# Reshaping a minibinder's interface with a DUF2498 family protein

The starting design is a helical minibinder of 92 residues that rests mainly through its first and fifth helices on its target, a DUF2498 family protein from Succinimonas.

Target sequence: MTDTPDCEQSLHEEDFSENTECTGIFGSARPQKAPVSREEIIRMANEMIKKDWEYMDGMEVNDALQRDEAIVLRGEFFLDAQGLPTPKTNAVFNMFHRVSVELSRKYRIAQAPASPSDK

Starting design: PSEFERKKIELLRLFFRLMLYLANREIKKLIKYLKKHADRIRELIKSVKIKDKRLREKMEYILDNPDNIKDEPDAPSEIFKIISKMIEEVMQ

Here is the predicted structure of the unmutated complex.
């Protein structure tokens, strides 16, 4: 007695690939995060660090850039005369990390779309 | 400067470079740097007598498995915290 269930499924992978000539501006990539300019990220980051408990006078975010899913914040690290980290250096690293994590969850620095445009 | 102090300084320079790569999310450079300096970092951690055994064990894992950083989304943040605490302990 054969007790083999015969379950066959025919899948037609034939798909009509229509040439979709869009004269529109619909790109293929849509970020799930709000796109913002580099300058706006810098402004927001500077407002956030001033409220951080490790903030000390002179700390400043002076640049920002997108790396994969993260917004990288840059600024002075307050090294000593020999180029070694100080306690202020460590505070900057920790503070920038916290602000970077928060901003990276909500925003992405705007970048050029990969889709063709009709400019 | 004493031998102990020279080793602390050398370790702080290595850790600062790691923190820069982490802060800039330069993960390929971080991995290459860890591989290049792994043995020296191990020796220096032992020599400066970092007290927190758990921190030392976590750092050993990082040094033994640097390529895992690319595959573990939380690894940069975890490594960041480990190195930040080690820097604090060295500076104390």
């Amino acid at each position: 007695m054969t007790d083999t269930p015969d379950c066959e499924q025919s899948l037609h992978e034939e798909d009509f690939s229509e040439n979709t000539e869009c004269t529109g501006i619909f790109g293929s990539a849509r970020p799930q995060k709000a796109p913002v300019s580099r300058e706006e990220i810098i402004r927001m980051a500077n407002e956030m660090i001033k409220k951080d408990w490790e903030y000390m006078d002179g700390m400043e975010v002076n640049d920002a850039l997108q790396r994969d899913e993260a917004i990288v914040l840059r600024g002075e690290f307050f090294l000593d005369a020999q180029g070694l980290p100080t306690p202020k250096t460590n505070a900057v690293f920790n503070m920038f990390h916290r602000v970077s994590v928060e901003l990276s969850r909500k925003y992405r620095i705007a970048q050029a779309p990969a889709s063709p445009s009709d400019k | 400067p004493s031998e102990f102090e020279r080793k602390k300084i050398e370790l702080l320079r290595l850790f600062f470079r790691l923190m820069l790569y982490l802060a800039n999310r330069e993960i390929k450079k971080l991995i290459k740097y860890l591989k290049k300096h792994a043995d020296r970092i191990r020796e220096l951690i032992k020599s400066v007598k970092i007290k927190d055994k758990r921190l030392r064990e976590k750092m050993e894992y990082i040094l033994d498995n640097p390529d895992n950083i690319k595959d573990e989304p939380d690894a940069p943040s975890e490594i960041f915290k480990i190195i930040s605490k080690m820097i604090e302990e060295v500076m104390q």

Every structure and every effect on binding described here comes from computation, not from experiment.

Along binder helix 1, Ile9 and Arg13 lie against target Leu84, and Arg13 also hydrogen bonds to the backbone of target Gln82. Binder Phe16 nestles among target Leu79, Pro85, Thr89 and Phe93, while binder Met19, Leu20 and Ala23 gather around that same Phe93. At the end of the helix, binder Asn24 and Arg25 reach the target's strands near Arg67.

On binder helix 5, Phe80 meets target Phe93, Asn94 and His97, and binder Ser84 hydrogen bonds to target Asn90 and Asn94. Binder Ile87 leans on target Asn90, and binder Met91 covers target Pro85, Thr86 and Pro87.

## Helix 1 and the target's loop and strands

The first variant has asparagine in place of Arg13, tyrosine in place of Phe16 and glutamine in place of Arg25. It is predicted to diminish binding greatly. No reliable pose emerges, so the new contacts are unknown. Shortening both arginines may remove packing at separate sites, while the tyrosine brings a hydroxyl into largely nonpolar surroundings.

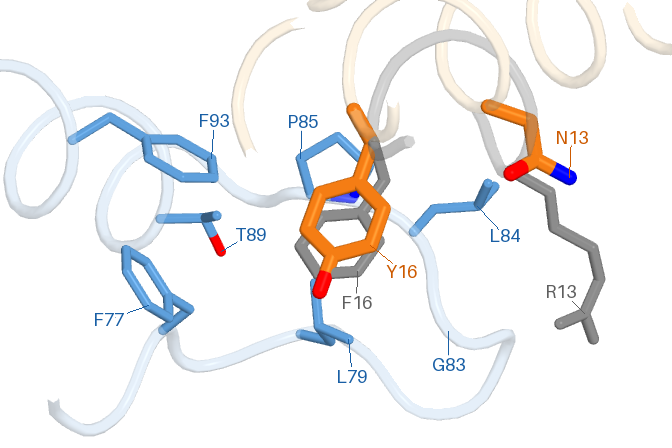
Tyrosine in place of Phe16 and asparagine in place of Arg13 near target Leu79, Leu84, Pro85 and Phe93, with old side chains gray, new ones orange and target residues blue. Dashes in these pictures mark polar contacts in a single prediction; the text goes by what most predictions agree on, which may be fewer bonds.

With valine in place of Arg13, methionine in place of Asn24 and tryptophan in place of Phe80, the modelled interaction gets much weaker than the starting design's. The binder cannot be placed with confidence. Valine cannot make arginine's hydrogen bond to target Gln82, and tryptophan may crowd the target helix, but neither effect is isolated.

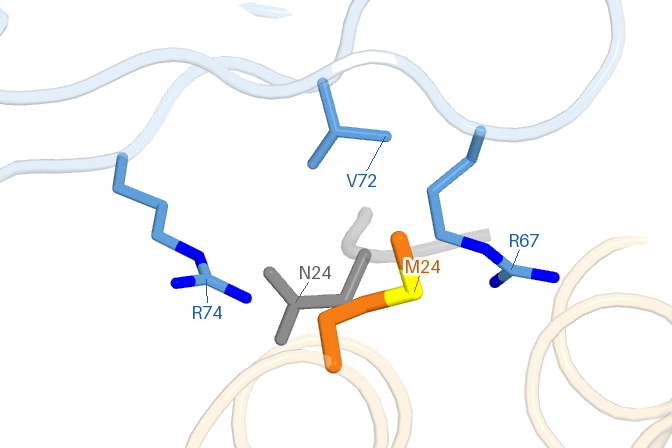
Methionine in place of Asn24, beside target Arg67, Val72 and Arg74.

## Helix 5 against the target helix

Arginine in place of Glu88, on its own, is expected to hurt. The glutamate only grazes target Asn90, whereas the arginine forms a salt bridge with target Glu54. That gain does not explain the outcome, though exposed charge pairs often yield little because water already satisfies both partners.

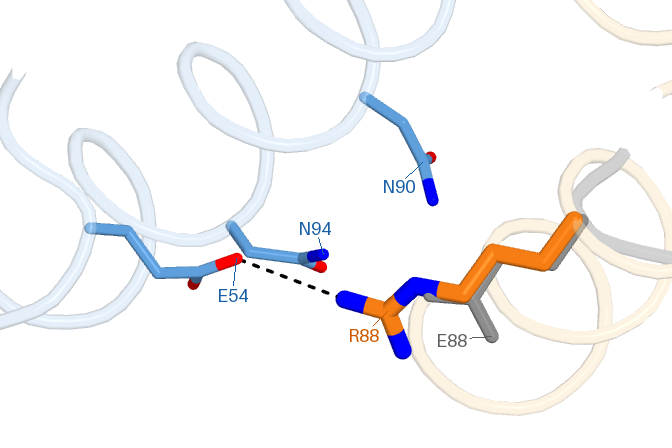
Arginine in place of Glu88, with target Glu54, Asn90 and Asn94.

A variant with isoleucine in place of Met19, asparagine in place of Phe80 and aspartate in place of Glu88 ranks lower than the starting design. Binder Ile19 still touches target Phe93, and binder Asn80 and Asp88 hydrogen bond to target Asn94 and Asn90, respectively. Further hydrogen bonds appear elsewhere, but position 80 loses target Phe93 and binder Met91 loses target Pro85. The polar gains apparently fail to repay the lost nonpolar packing.

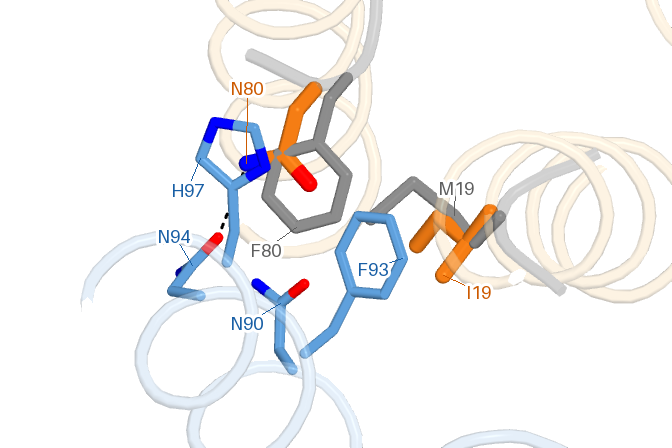
Asparagine in place of Phe80 and isoleucine in place of Met19, facing target Asn90, Phe93, Asn94 and His97.

## Around the target's Pro85 loop

Glutamine in place of Leu12 is predicted to diminish binding. The leucine just brushes target Pro85, and the glutamine makes similarly faint contact with target Leu84 and Pro85. So small a difference leaves the result unexplained.

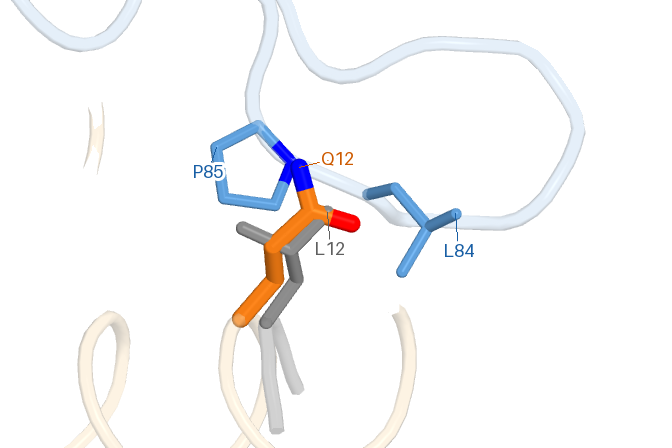
Glutamine in place of Leu12, next to target Leu84 and Pro85.

Combining phenylalanine in place of Arg13, arginine in place of Glu88 and tyrosine in place of Met91 is expected to give a far weaker binder. Binder Phe13 stays against target Leu84 but lacks the hydrogen bond to Gln82, and binder Arg88 only skims the surface. Binder Tyr91 hydrogen bonds to the backbone of target Pro85 and Thr86 yet stops packing against Pro85, while binder Leu20 loses target Phe77. Arg88 ranks lower by itself, so it plausibly accounts for part of the drop.

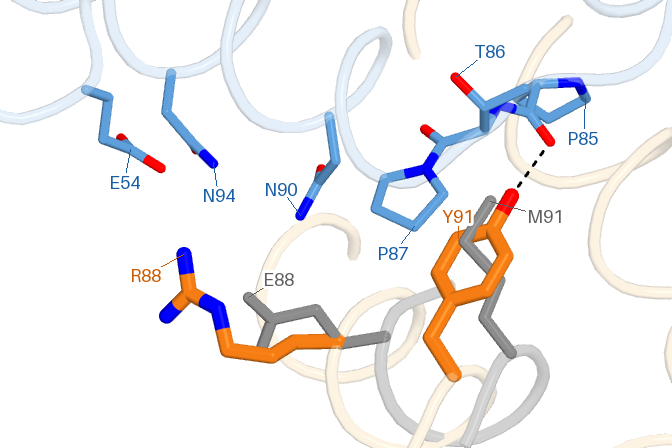
Tyrosine in place of Met91 and arginine in place of Glu88, near target Glu54, Pro85, Thr86, Pro87 and Asn90.

Next come phenylalanine in place of Leu12, methionine in place of Arg13 and glutamate in place of Ser84. This variant ranks far lower, and its position on the target is uncertain. The small binder Ser84 hydrogen bonds to target Asn90 and Asn94, an arrangement that a longer, charged side chain may disrupt.

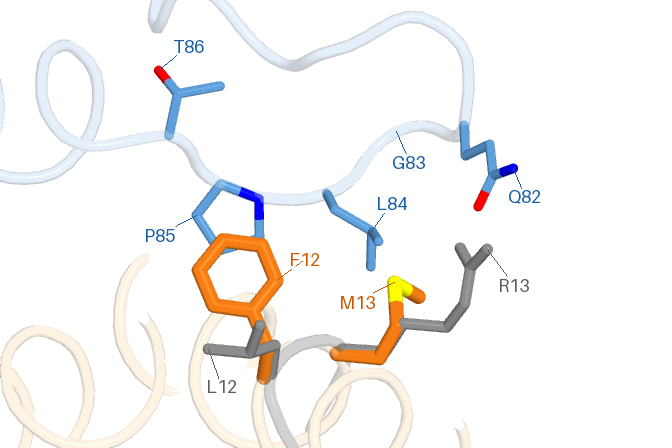
Methionine in place of Arg13 and phenylalanine in place of Leu12, laid onto the earlier design's pose near target Gln82, Leu84 and Pro85.

The modelled interaction gets much weaker with phenylalanine in place of Arg25, glutamine in place of Ser84 and leucine in place of Met91. There is no dependable pose to inspect. A rigid ring may fit poorly where the flexible arginine lies across target Arg67, Ala70 and Val72, and glutamine may be too long for the serine's site.

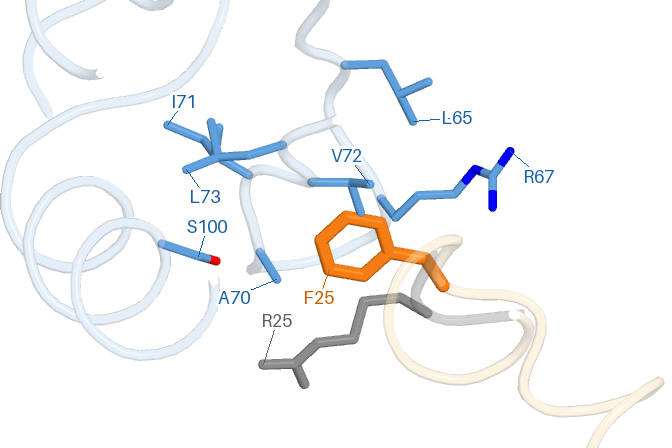
Phenylalanine in place of Arg25, superimposed on the earlier design's pose beside target Arg67, Ala70, Val72 and Ser100.

Methionine in place of Leu20, serine in place of Glu88 and glutamine in place of Met91 are together expected to hurt badly. Again the binding geometry is unresolved. One possible cause is the polar amide at position 91, where methionine covers the nonpolar rings of target Pro85 and Pro87. The starting design remains the best design so far.

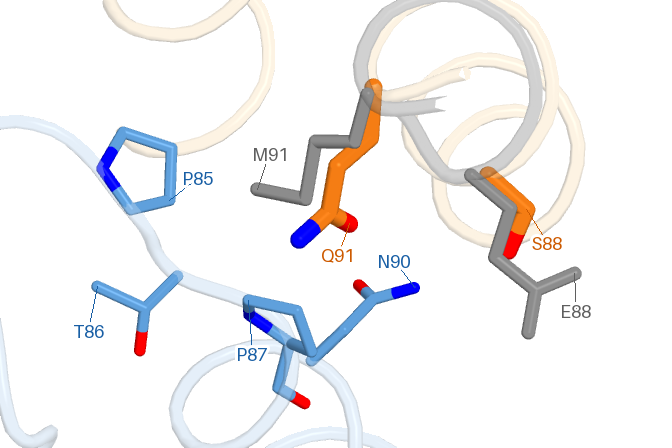
Glutamine in place of Met91 and serine in place of Glu88, laid onto the earlier design's pose by target Pro85, Thr86, Pro87 and Asn90.

Another variant carries lysine in place of Arg13, isoleucine in place of Met59 and isoleucine in place of Met91. It is predicted to boost binding and becomes the best design so far. Binder Lys13 still rests on target Leu84 without the Gln82 hydrogen bond, suggesting that bond is dispensable. Binder Ile91 holds target Thr86 and Pro87, while binder Ile87 takes over contact with target Pro85. Position 59, in binder helix 3, has no persistent target contact before or after. Packing around the loop may be improved, but no single mutation can be credited.

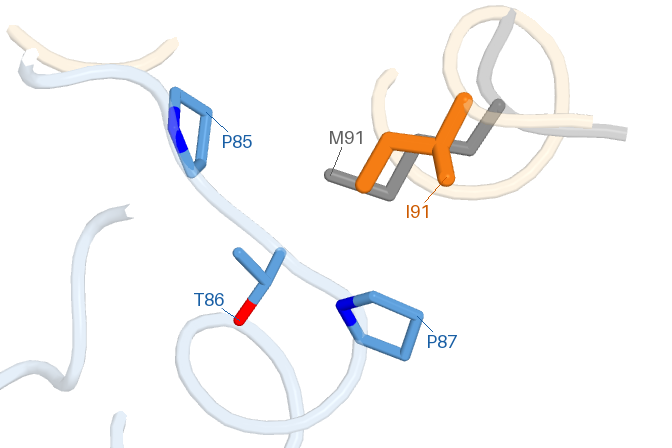
Isoleucine in place of Met91, with target Pro85, Thr86 and Pro87.

On this new background, methionine in place of Ile87 makes the modelled interaction stronger, and it too is carried forward. Both side chains touch target Pro85 and Asn90. With the partners unchanged, the benefit may come from fit, since unbranched, flexible methionine can adapt to a surface more readily than isoleucine.

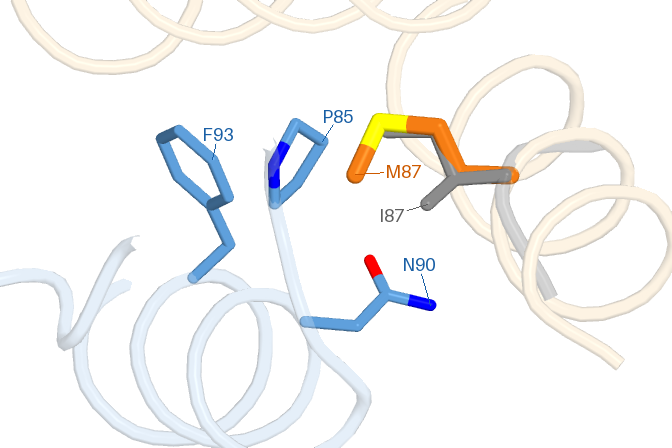
Methionine in place of Ile87, among target Pro85, Asn90 and Phe93.

## Target Phe93 and the neighbouring strands

With serine in place of Ala23, lysine in place of Asn24 and glutamine in place of Glu88, the variant ranks far below the best design so far. The binder shifts: position 23 leaves target Phe93 for Pro85 and Thr86, and neither binder Lys24 nor Gln88 keeps a stable contact. In the best design so far, binder Asn24 hydrogen bonds to target Arg67 and Arg74, so a positive lysine may be repelled there.

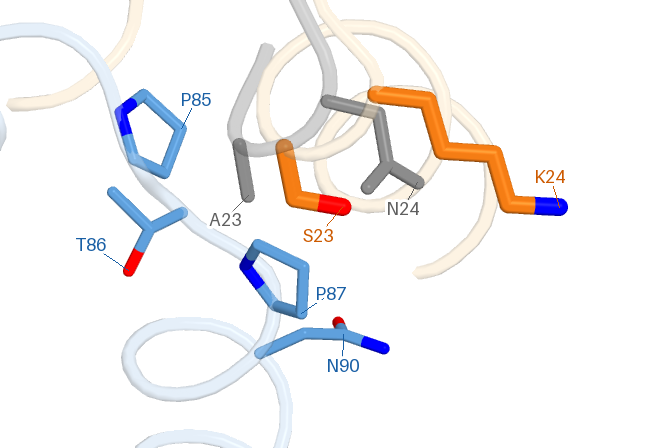
Serine in place of Ala23 and lysine in place of Asn24, with the old binder laid onto the new pose and target Pro85, Thr86, Pro87 and Asn90 drawn.

Isoleucine in place of Leu12, isoleucine in place of Leu20 and phenylalanine in place of Asn24 are predicted to diminish binding sharply. Position 12 keeps the contact it now has with target Pro85. Binder Phe24 lies against target Val72 and Arg74 but gives up the hydrogen bond to Arg74. Binder Ile20 misses target Phe77, and binder Phe16 loses target Phe77 and Thr89, suggesting looser central packing. Binder Glu88 gains a hydrogen bond to target Asn90 but approaches the like charge of target Glu54.

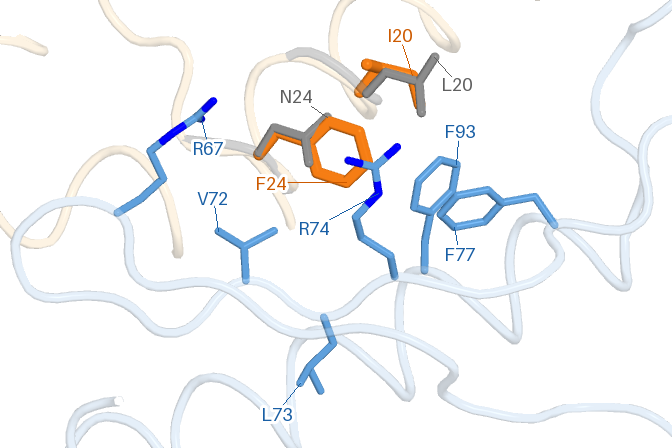
Phenylalanine in place of Asn24 and isoleucine in place of Leu20, near target Arg67, Val72, Arg74, Phe77 and Phe93.

Glutamine in place of Asn24 leaves predicted binding about the same and is not retained. It preserves the hydrogen bonds to target Arg67 and Arg74 and adds packing against target Val72 and Arg74. Extra reach with the same neutral amide seems to offer little.

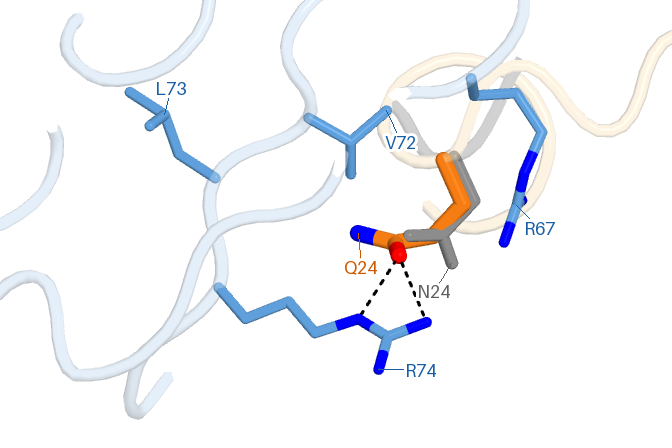
Glutamine in place of Asn24, beside target Arg67, Val72, Leu73 and Arg74.

A variant with tyrosine in place of Phe16, glutamate in place of Leu20 and lysine in place of Asn68 is expected to be a weaker binder. Binder Tyr16 keeps most of the ring's neighbours but loses target Phe77. Binder Glu20 scarcely reaches target Phe93, where leucine meets both Phe77 and Phe93, and a carboxylate probably suits this aromatic patch poorly. Binder position 68 has no lasting target contact in either form.

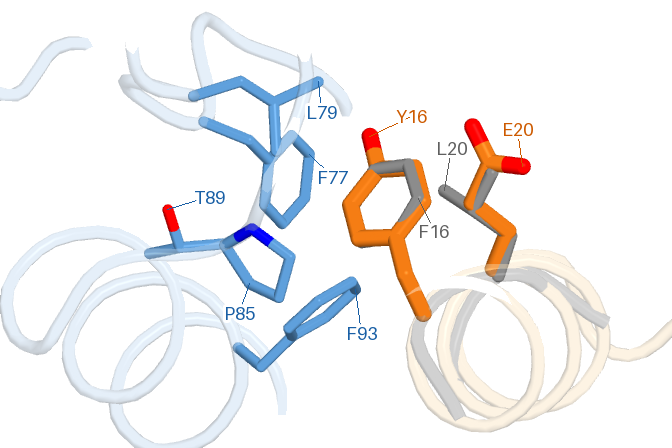
Tyrosine in place of Phe16 and glutamate in place of Leu20, with target Phe77, Leu79, Pro85, Thr89 and Phe93.

With methionine in place of Leu20, asparagine in place of Ala23 and glutamate in place of Asn24, the modelled interaction gets stronger, making this the best design so far. Binder Met20 preserves contact with target Phe77 and Phe93, although binder Phe16 loses Phe77. Binder Asn23 stays against target Phe93 and adds a hydrogen bond to the backbone of target Leu73. Binder Glu24 keeps the backbone hydrogen bond to target Arg67 and forms salt bridges with both Arg67 and Arg74. Charge complementarity is a plausible contributor, consistent with the neutral and positive residues tried at position 24, but the mutations are not tested separately.

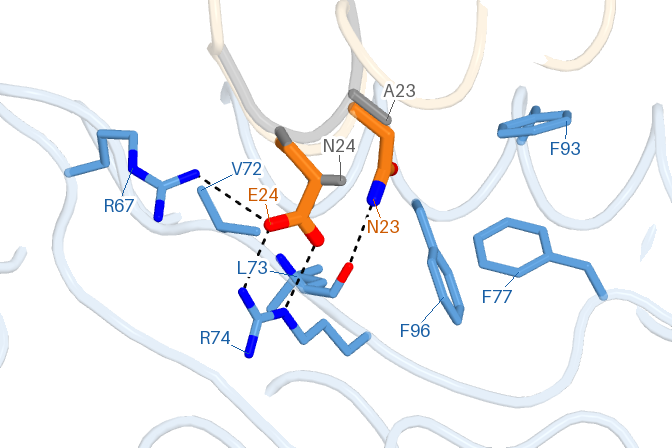
Glutamate in place of Asn24 and asparagine in place of Ala23, near target Arg67, Leu73, Arg74 and Phe93.

## Target His97 and the prolines

Glutamine in place of Leu12, isoleucine in place of Phe80 and leucine in place of Ile91 leave the ranking essentially unchanged and are not carried forward. Binder Gln12 still touches target Pro85, while binder Leu91 keeps target Thr86 and Pro87 but lacks the Pro85 contact that Ile91 makes in this background. Binder Ile80 retains only target His97, against which binder Ser77 now also settles. The contacts do not show why these losses are tolerated.

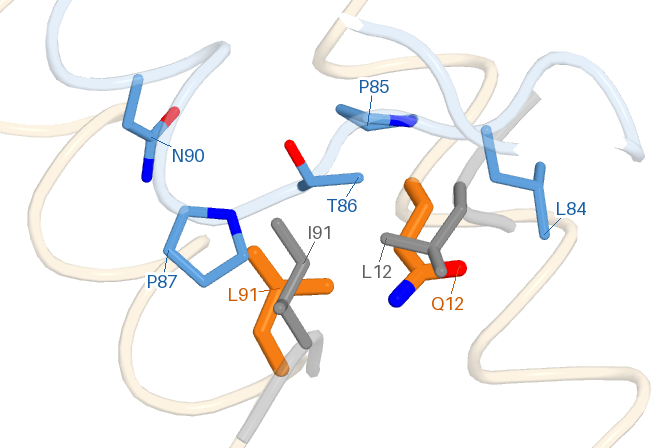
Leucine in place of Ile91 and glutamine in place of Leu12, around target Leu84, Pro85, Thr86, Pro87 and Asn90.

## The whole interface

The best design overall carries Lys13, Met20, Asn23, Glu24, Ile59, Met87 and Ile91. It ranks far higher than the starting design, and its interface is predicted with confidence.

Final design: PSEFERKKIELLKLFFRLMMYLNEREIKKLIKYLKKHADRIRELIKSVKIKDKRLREKIEYILDNPDNIKDEPDAPSEIFKIISKMMEEVIQ

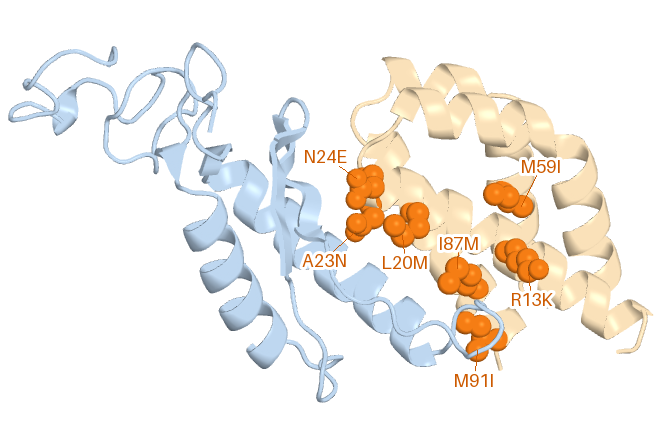
The whole final complex, with the target pale blue, the binder pale orange and side chains that differ from the start as orange spheres.

The predictions favor a nonpolar centre over target Phe77, Leu79 and Phe93, supplied by binder Phe16, Met19 and a leucine or methionine at position 20. Binder Phe80 extends that patch, although isoleucine is tolerated in one combination. Along the target's stretch from Leu84 to Pro87, they favor a long side chain such as lysine at binder position 13, methionine at 87 and an aliphatic residue at 91. Only Met87 has its predicted benefit shown in isolation.

Around this centre, the favored polar residues have specific partners: binder Glu24 for target Arg67 and Arg74, binder Asn23 for the backbone of target Leu73, and the small binder Ser84 for target Asn90 and Asn94.

The predictions argue against positive charge at binder position 24, a carboxylate at 20, longer side chains at 84 and polar ones at 91, though this evidence comes from combined mutations. Arginine at 88 ranks lower even alone, despite its salt bridge. Added polar contacts look most promising when the nonpolar packing is largely preserved.